Researcher: The target is an Actinomycetes GRAM domain-containing protein, possibly just one domain of it: MPHPHGATHTSAGNLVTDPASGLEKLLAYQPLQALTGLYGKISLGGHIHVTPNELAFIPHSLNATHTELHIPLDHITGLRPHRRLAAALLTVTTQTGHEFNLVSWKRQAIIDAVNQARSTPRS

The starting binder is a nanobody, numbered sequentially along its chain: QVQLQESGGGLVQAGGSLRLSCAASGTIFKIYSMGWYRQAPGKEREFVATIENSGTTNYADSVKGRFTISRDNAKNTVYLQMNSLKPEDTAVYYCAVPLIIRGKIRIGDLYWGQGTQVTVSS

Predicted structure:
Amino acid sequence: MPHPHGATHTSAGNLVTDPASGLEKLLAYQPLQALTGLYGKISLGGHIHVTPNELAFIPHSLNATHTELHIPLDHITGLRPHRRLAAALLTVTTQTGHEFNLVSWKRQAIIDAVNQARSTPRS
Amino acid sequence: QVQLQESGGGLVQAGGSLRLSCAASGTIFKIYSMGWYRQAPGKEREFVATIENSGTTNYADSVKGRFTISRDNAKNTVYLQMNSLKPEDTAVYYCAVPLIIRGKIRIGDLYWGQGTQVTVSS
């Protein structure tokens, strides 16, 4: 298991996010997306990492339109597992009011890793 | 570069309404989430509402049911309809967007507008 940056959890997953490029917008607004409940969104494949300081999503693909997401643990206000159709979702809420939806088969492990990291007092 | 222009602030009586606007301009900015934040005198800046490009919204508990965020994607403009205003809503209201730096988004790193004053008298 790779832990180059002190990660305590690493697993494959997806980030359901807003499109950031013209291609992503084309994919997000295809009629089929309305049937899946994901209209207006993309599902970006990658890895979910938990470190002592953050929850991160690192996309599989390297290009200018795929963005790493880094959420400091002290900005997380909620971790809510739920389902949409067949997808197992983990909704991450943050102090800035942004919400992020991860698709993961390891939602409880992610929650446990975040909670374990946050058990250390922070300023 | 991105520029954010807030407007619609002013003085209003308690119980009244205001509608704020935030127009985003710029040629290369990817706008997929916009938010409103406020800072009352002597207090830290706090979250009010966000809206994603898809229309998904989120609100601070203190404004739920009274404020409504919306967007016009054709105009790159976000609105905040503020109803049932209270004196504690008095603040400078800022719109903001997430920064994307070297292909990374770090939550907490926002690009801010200049702000618009909202004053609610009792």
């Amino acid at each position: 298991m790779p832990h180059p940056h002190g990660a305590t959890h690493t697993s494959a997953g997806n980030l359901v996010t807003d499109p950031a490029s013209g291609l992503e917008k084309l994919l997000a607004y295809q009629p089929l997306q309305a049937l899946t409940g994901l209209y207006g969104k993309i599902s970006l494949g990658g890895h979910i990492h938990v470190t002592p300081n953050e929850l991160a999503f690192i996309p599989h693909s390297l290009n200018a339109t795929h963005t790493e997401l880094h959420i400091p643990l002290d900005h997380i206000t909620g971790l809510r597992p739920h389902r949409r159709l067949a997808a197992a979702l983990l909704t991450v809420t943050t102090q800035t009011g942004h919400e992020f939806n991860l698709v993961s088969w390891k939602r409880q492990a992610i929650i446990d890793a975040v909670n374990q990291a946050r058990s250390t007092p922070r300023s | 570069q991105v520029q954010l222009q807030e407007s619609g602030g002013g003085l209003v009586q308690a119980g009244g309404s205001l509608r704020l606007s935030c127009a985003a301009s710029g040629t290369i900015f990817k706008i997929y989430s916009m938010g409103w934040y406020r800072q009352a005198p002597g207090k830290e800046r706090e979250f009010v509402a966000t809206i994603e490009n898809s229309g998904t919204t989120n609100y601070a508990d203190s404004v739920k049911g009274r404020f409504t965020i919306s967007r016009d994607n054709a105009k790159n403009t976000v609105y905040l309809q503020m109803n049932s205003l209270k004196p504690e809503d008095t603040a400078v209201y800022y719109c903001a967007v997430p920064l994307i730096i070297r292909g990374k988004i770090r939550i907490g790193d926002l690009y801010w507008g200049q702000g618009t004053q909202v004053t609610v008298s009792s």

Where does it sit?

Modeller: Its CDR3 pairs backbone to backbone with the target's E68–H70 strand. CDR1, CDR2 and framework residues meet target T96–H98, and CDR2 also reaches D18 and K41. All structures and binding effects here are computed, not measured.

Researcher: Judge the E52F/K104G variant: does predicted binding drop?

Modeller: Yes, it drops, and no reliable pose emerges. Binder E52 in CDR2 forms a salt bridge with target K41, and K104 in CDR3 forms one with E68. Both charges go, so either loss could be responsible.

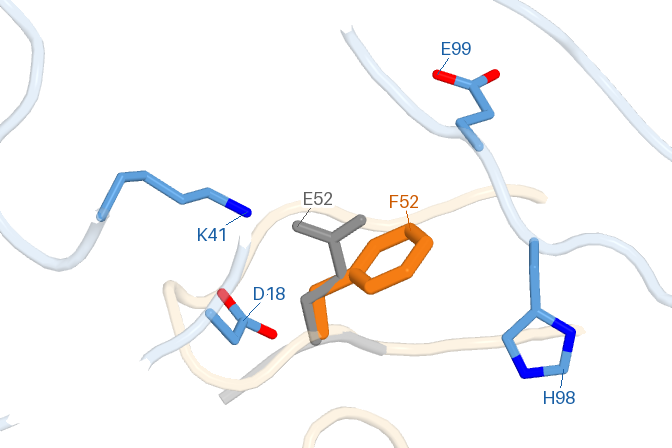
E52F overlaid on the earlier pose near target D18 and K41, with the old side chain gray, the new orange and target residues blue. In every panel, a dashed line is a polar contact in that particular model; some don't hold up in repeat predictions, and the text doesn't count them.

Researcher: Does K104Y reduce predicted affinity?

Modeller: Yes, it reduces it sharply, leaving the pose uncertain. The lysine lies against target E68 and H70, and tyrosine probably cannot replace its flexible, positively charged reach.

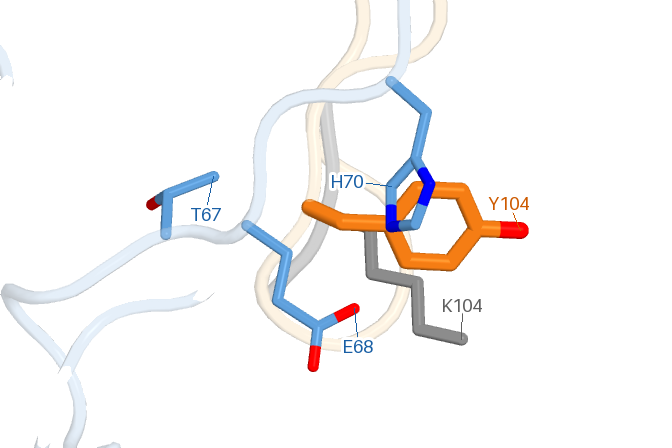
K104Y beside target T67, E68 and H70.

Researcher: For T50Y/I107Q, which way does predicted binding move?

Modeller: Downward, without a dependable pose. Binder T50 in CDR2 hydrogen-bonds to target G97's backbone, while I107 in CDR3 nestles among L69, I71, T94 and F100. Tyrosine may crowd the first spot, or polar glutamine may suit the greasy second one poorly.

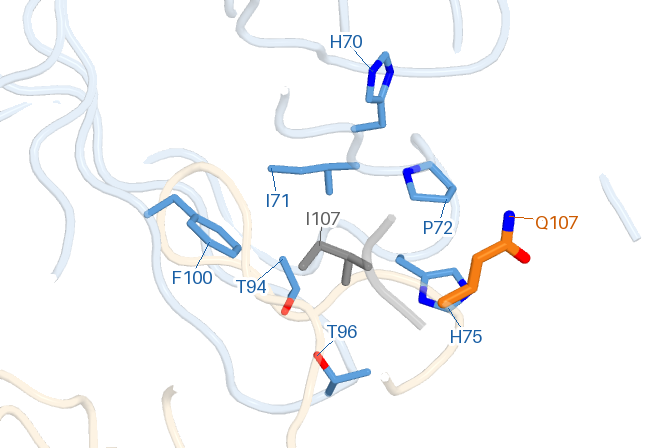
I107Q overlaid on the earlier pose near target I71, T94 and F100.

Researcher: What's the predicted outcome of R106G?

Modeller: A large reduction, with no trustworthy placement. This CDR3 arginine forms a salt bridge with target E54 and rests on P72. Glycine offers neither contact and may loosen the paired strand.

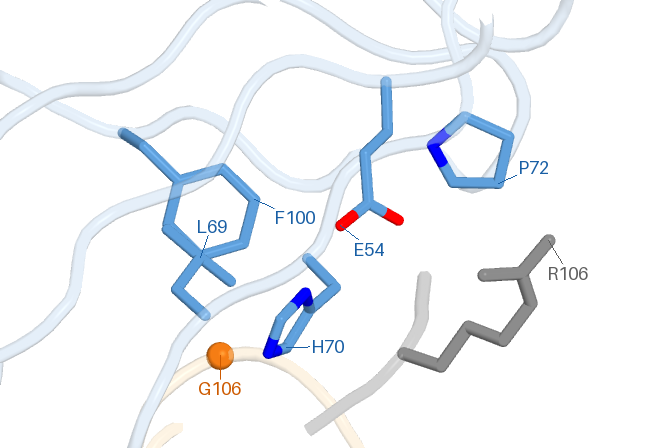
R106G overlaid on the earlier pose near target E54 and P72.

Researcher: Would N53P/I107L hurt binding in the model?

Modeller: Yes, it's predicted to hurt badly, and the pose is unresolved. Binder N53 in CDR2 makes a backbone hydrogen bond to target D18, which proline could disrupt. Leucine keeps position 107 hydrophobic but branches differently. Their effects cannot be separated.

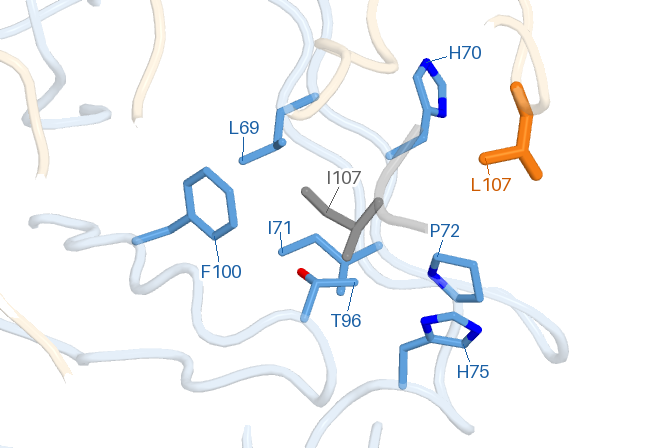
I107L overlaid on the earlier pose near target L69, I71 and F100.

Researcher: Judge S54F: does computed binding fall?

Modeller: No, it climbs, making this the incumbent. The CDR2 serine hydrogen-bonds to target K41, whereas phenylalanine contacts V16, L38, K41, R84, L89 and N101, plausibly burying more nonpolar surface. The pose shifts too: binder K30 gains a salt bridge with target E24, while framework Y37 and F47 stop packing against T96.

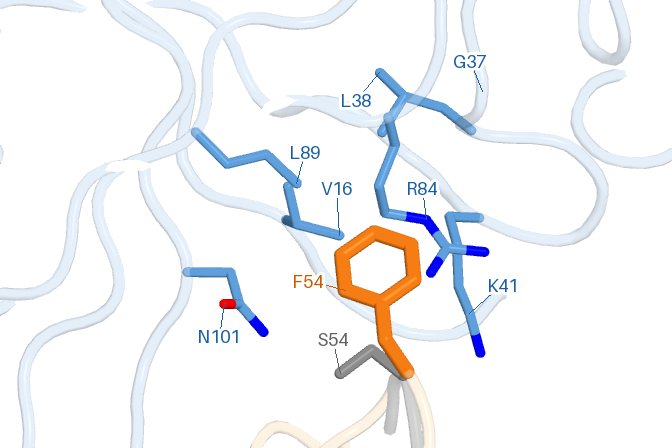
S54F, with the old binder overlaid on the new pose, near target V16, L38, K41 and L89.

Researcher: Does adding P98L weaken predicted affinity?

Modeller: No, it raises it greatly, so the incumbent now carries S54F/P98L. At the base of CDR3, proline touches target H98 and F100, and leucine only H98. The pose moves again, restoring the framework packing on T96 and giving up K30's salt bridge. The gain may therefore come from how the whole binder sits.

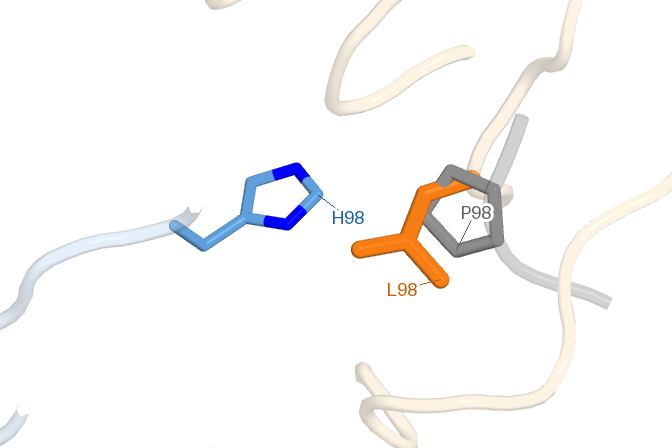
P98L beside target H98, with the old binder overlaid on the new pose.

Researcher: Which direction does I105N take predicted binding?

Modeller: Steeply downward, with no convincing pose. Binder I105 pairs its backbone with target E68 and H70 and leans on L69. Asparagine is polar and less inclined to form strands, so it may undermine both roles.

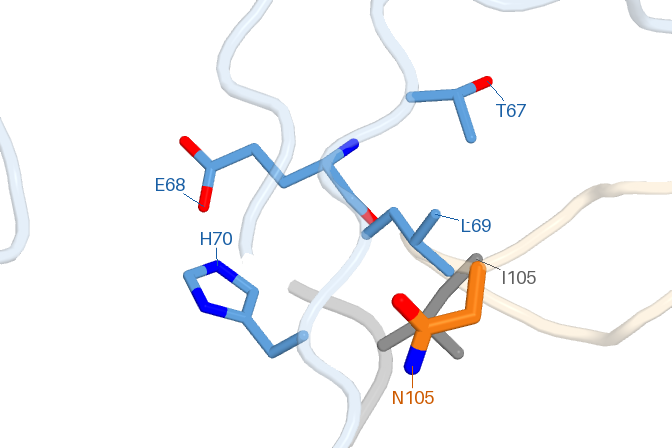
I105N beside target E68, L69 and H70.

Researcher: What's the modelled outcome of K30L/I107P?

Modeller: A large reduction. Binder K30 in CDR1 only grazes target A64, and leucine finds no lasting contact. P107 still touches L69, I71 and F100 and gains a backbone bond to T96, but loses T94, H98 and the backbone bond to H70. Proline lacks an amide hydrogen, making broken strand pairing the likelier, though unproven, cause.

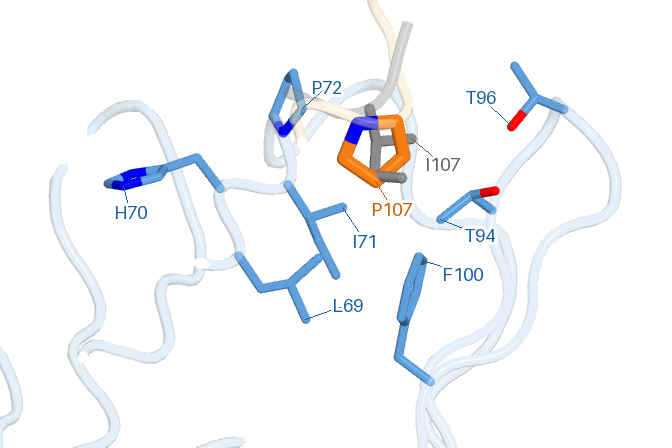
I107P near target L69, H70, I71 and F100.

Researcher: Would I105N/I107Q be expected to harm binding?

Modeller: Yes, severely, and the binder cannot be placed reliably. Both isoleucines facing target L69 turn polar. I105N alone is already very costly, so glutamine's share is unclear.

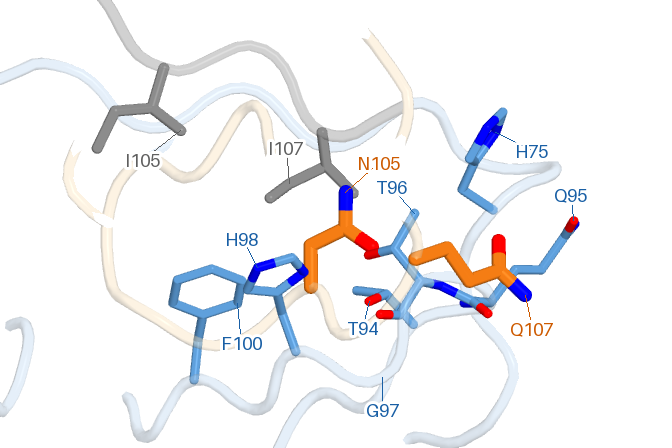
I105N/I107Q overlaid on the earlier pose near target T94, H98 and F100.

Researcher: Judge R106G/L110Y: does predicted binding drop?

Modeller: Yes, it drops a long way, with no credible pose. Binder L110 in CDR3 rests against target T96, where tyrosine may be too bulky. R106 only brushes E54 and H70 in the incumbent, so if glycine is responsible, added flexibility may matter more than a lost salt bridge.

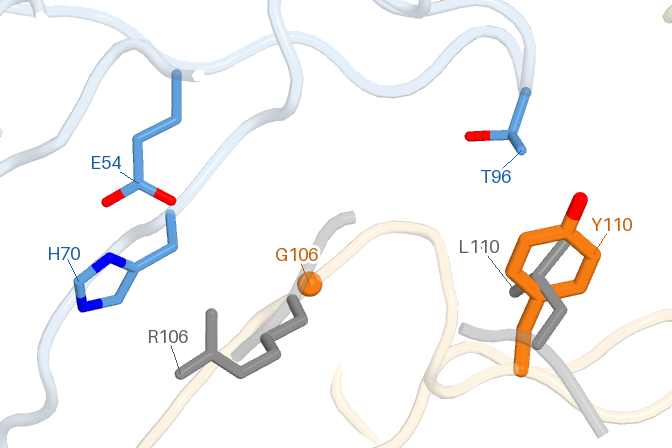
R106G/L110Y near target E54, H70 and T96.

Researcher: Does S33G lower computed affinity?

Modeller: Yes, it lowers it greatly. The CDR1 serine hydrogen-bonds to target H98, and glycine keeps no steady contact. That small hydroxyl appears to be an important anchor.

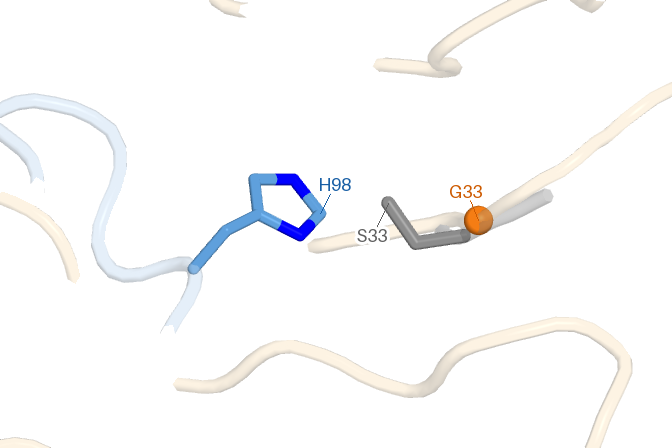
S33G beside target H98.

Researcher: For G55R, what is the direction of any predicted change?

Modeller: No real change, so the incumbent stays. The CDR2 glycine skims target D18, while arginine hydrogen-bonds to Y29. That bond may merely offset the cost of fixing a long side chain in place.

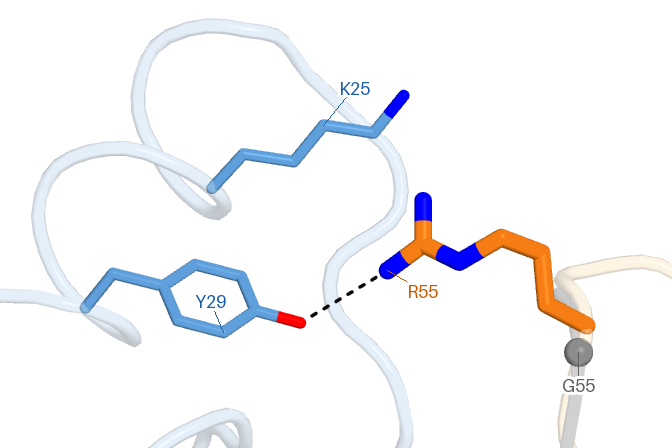
G55R near target K25 and Y29.

Researcher: What's the predicted outcome of E52D/I107F?

Modeller: A large reduction, with the pose in doubt. Binder E52 sits near target D18, and aspartate keeps that like charge on a shorter arm. Phenylalanine may overfill I107's space among L69, I71 and F100, but either substitution could be the cause.

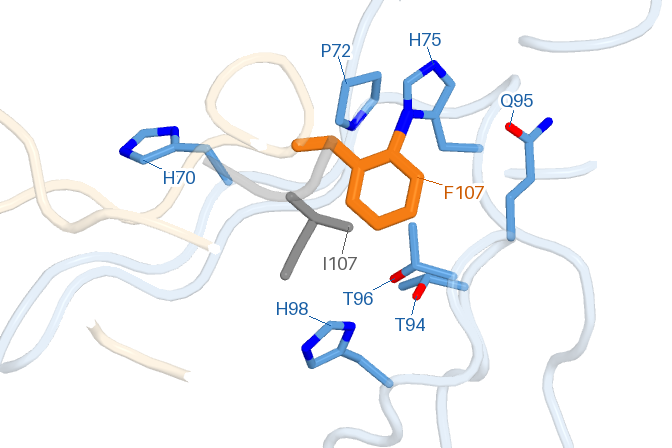
I107F near target H70, T94 and H98.

Researcher: Would Y32F/G103R hurt modelled binding?

Modeller: No, it should help, and it becomes the incumbent. Binder position 32 in CDR1 still contacts target F100, and 103 in CDR3 keeps its backbone bond with E68. Binder S33 and T50 gain packing against H98 as I107 loses it. These contacts do not clearly explain the gain or assign it to either substitution.

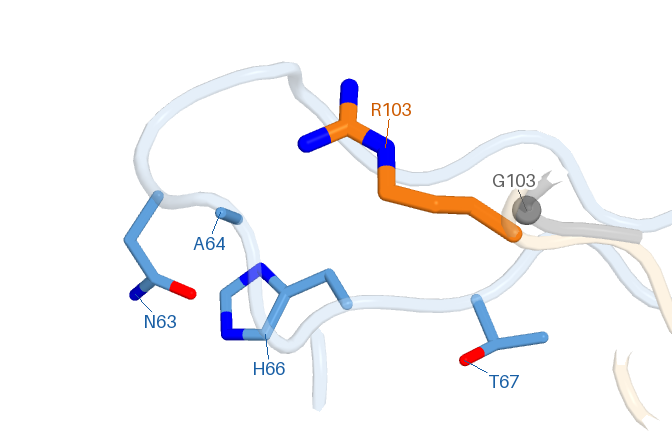
G103R near target A64, H66 and T67.

Researcher: Which design is best overall?

Modeller: Y32F/S54F/P98L/G103R, with a confidently modelled interface and far better predicted binding than the start: QVQLQESGGGLVQAGGSLRLSCAASGTIFKIFSMGWYRQAPGKEREFVATIENFGTTNYADSVKGRFTISRDNAKNTVYLQMNSLKPEDTAVYYCAVLLIIRRKIRIGDLYWGQGTQVTVSS

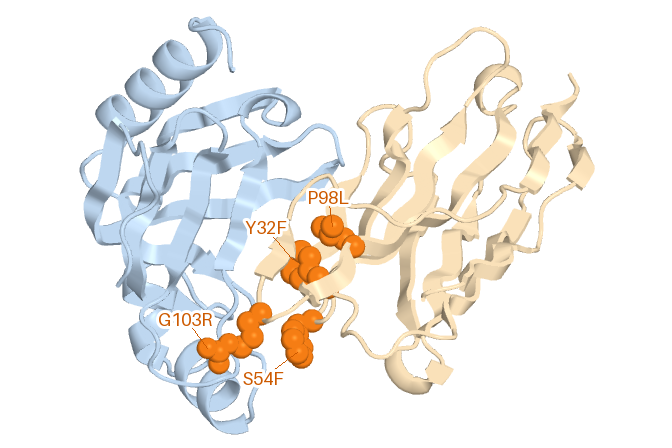
The final complex, with the target pale blue, the binder pale orange and the changed side chains as orange spheres.

Researcher: What does this target want from a binder?

Modeller: The predictions favor a CDR3 strand paired with target E68–H70 through binder positions 103, 105 and 107. They favor isoleucine at 105 and 107 against the hydrophobic patch around L69, with lysine at 104 and arginine at 106, although the evidence for 107 comes entirely from paired substitutions.

Around target H98, they favor serine at 33 and leucine at 98, with binder Y37, F47 and L110 covering T96. Phenylalanine suits 54, though its neighbours depend on the pose and end up as target D18 and A20. F32 and R103 are supported only together.

The predictions argue against glycine at 33 or 106, tyrosine at 104, asparagine at 105 and, less certainly, proline or other replacements at 107.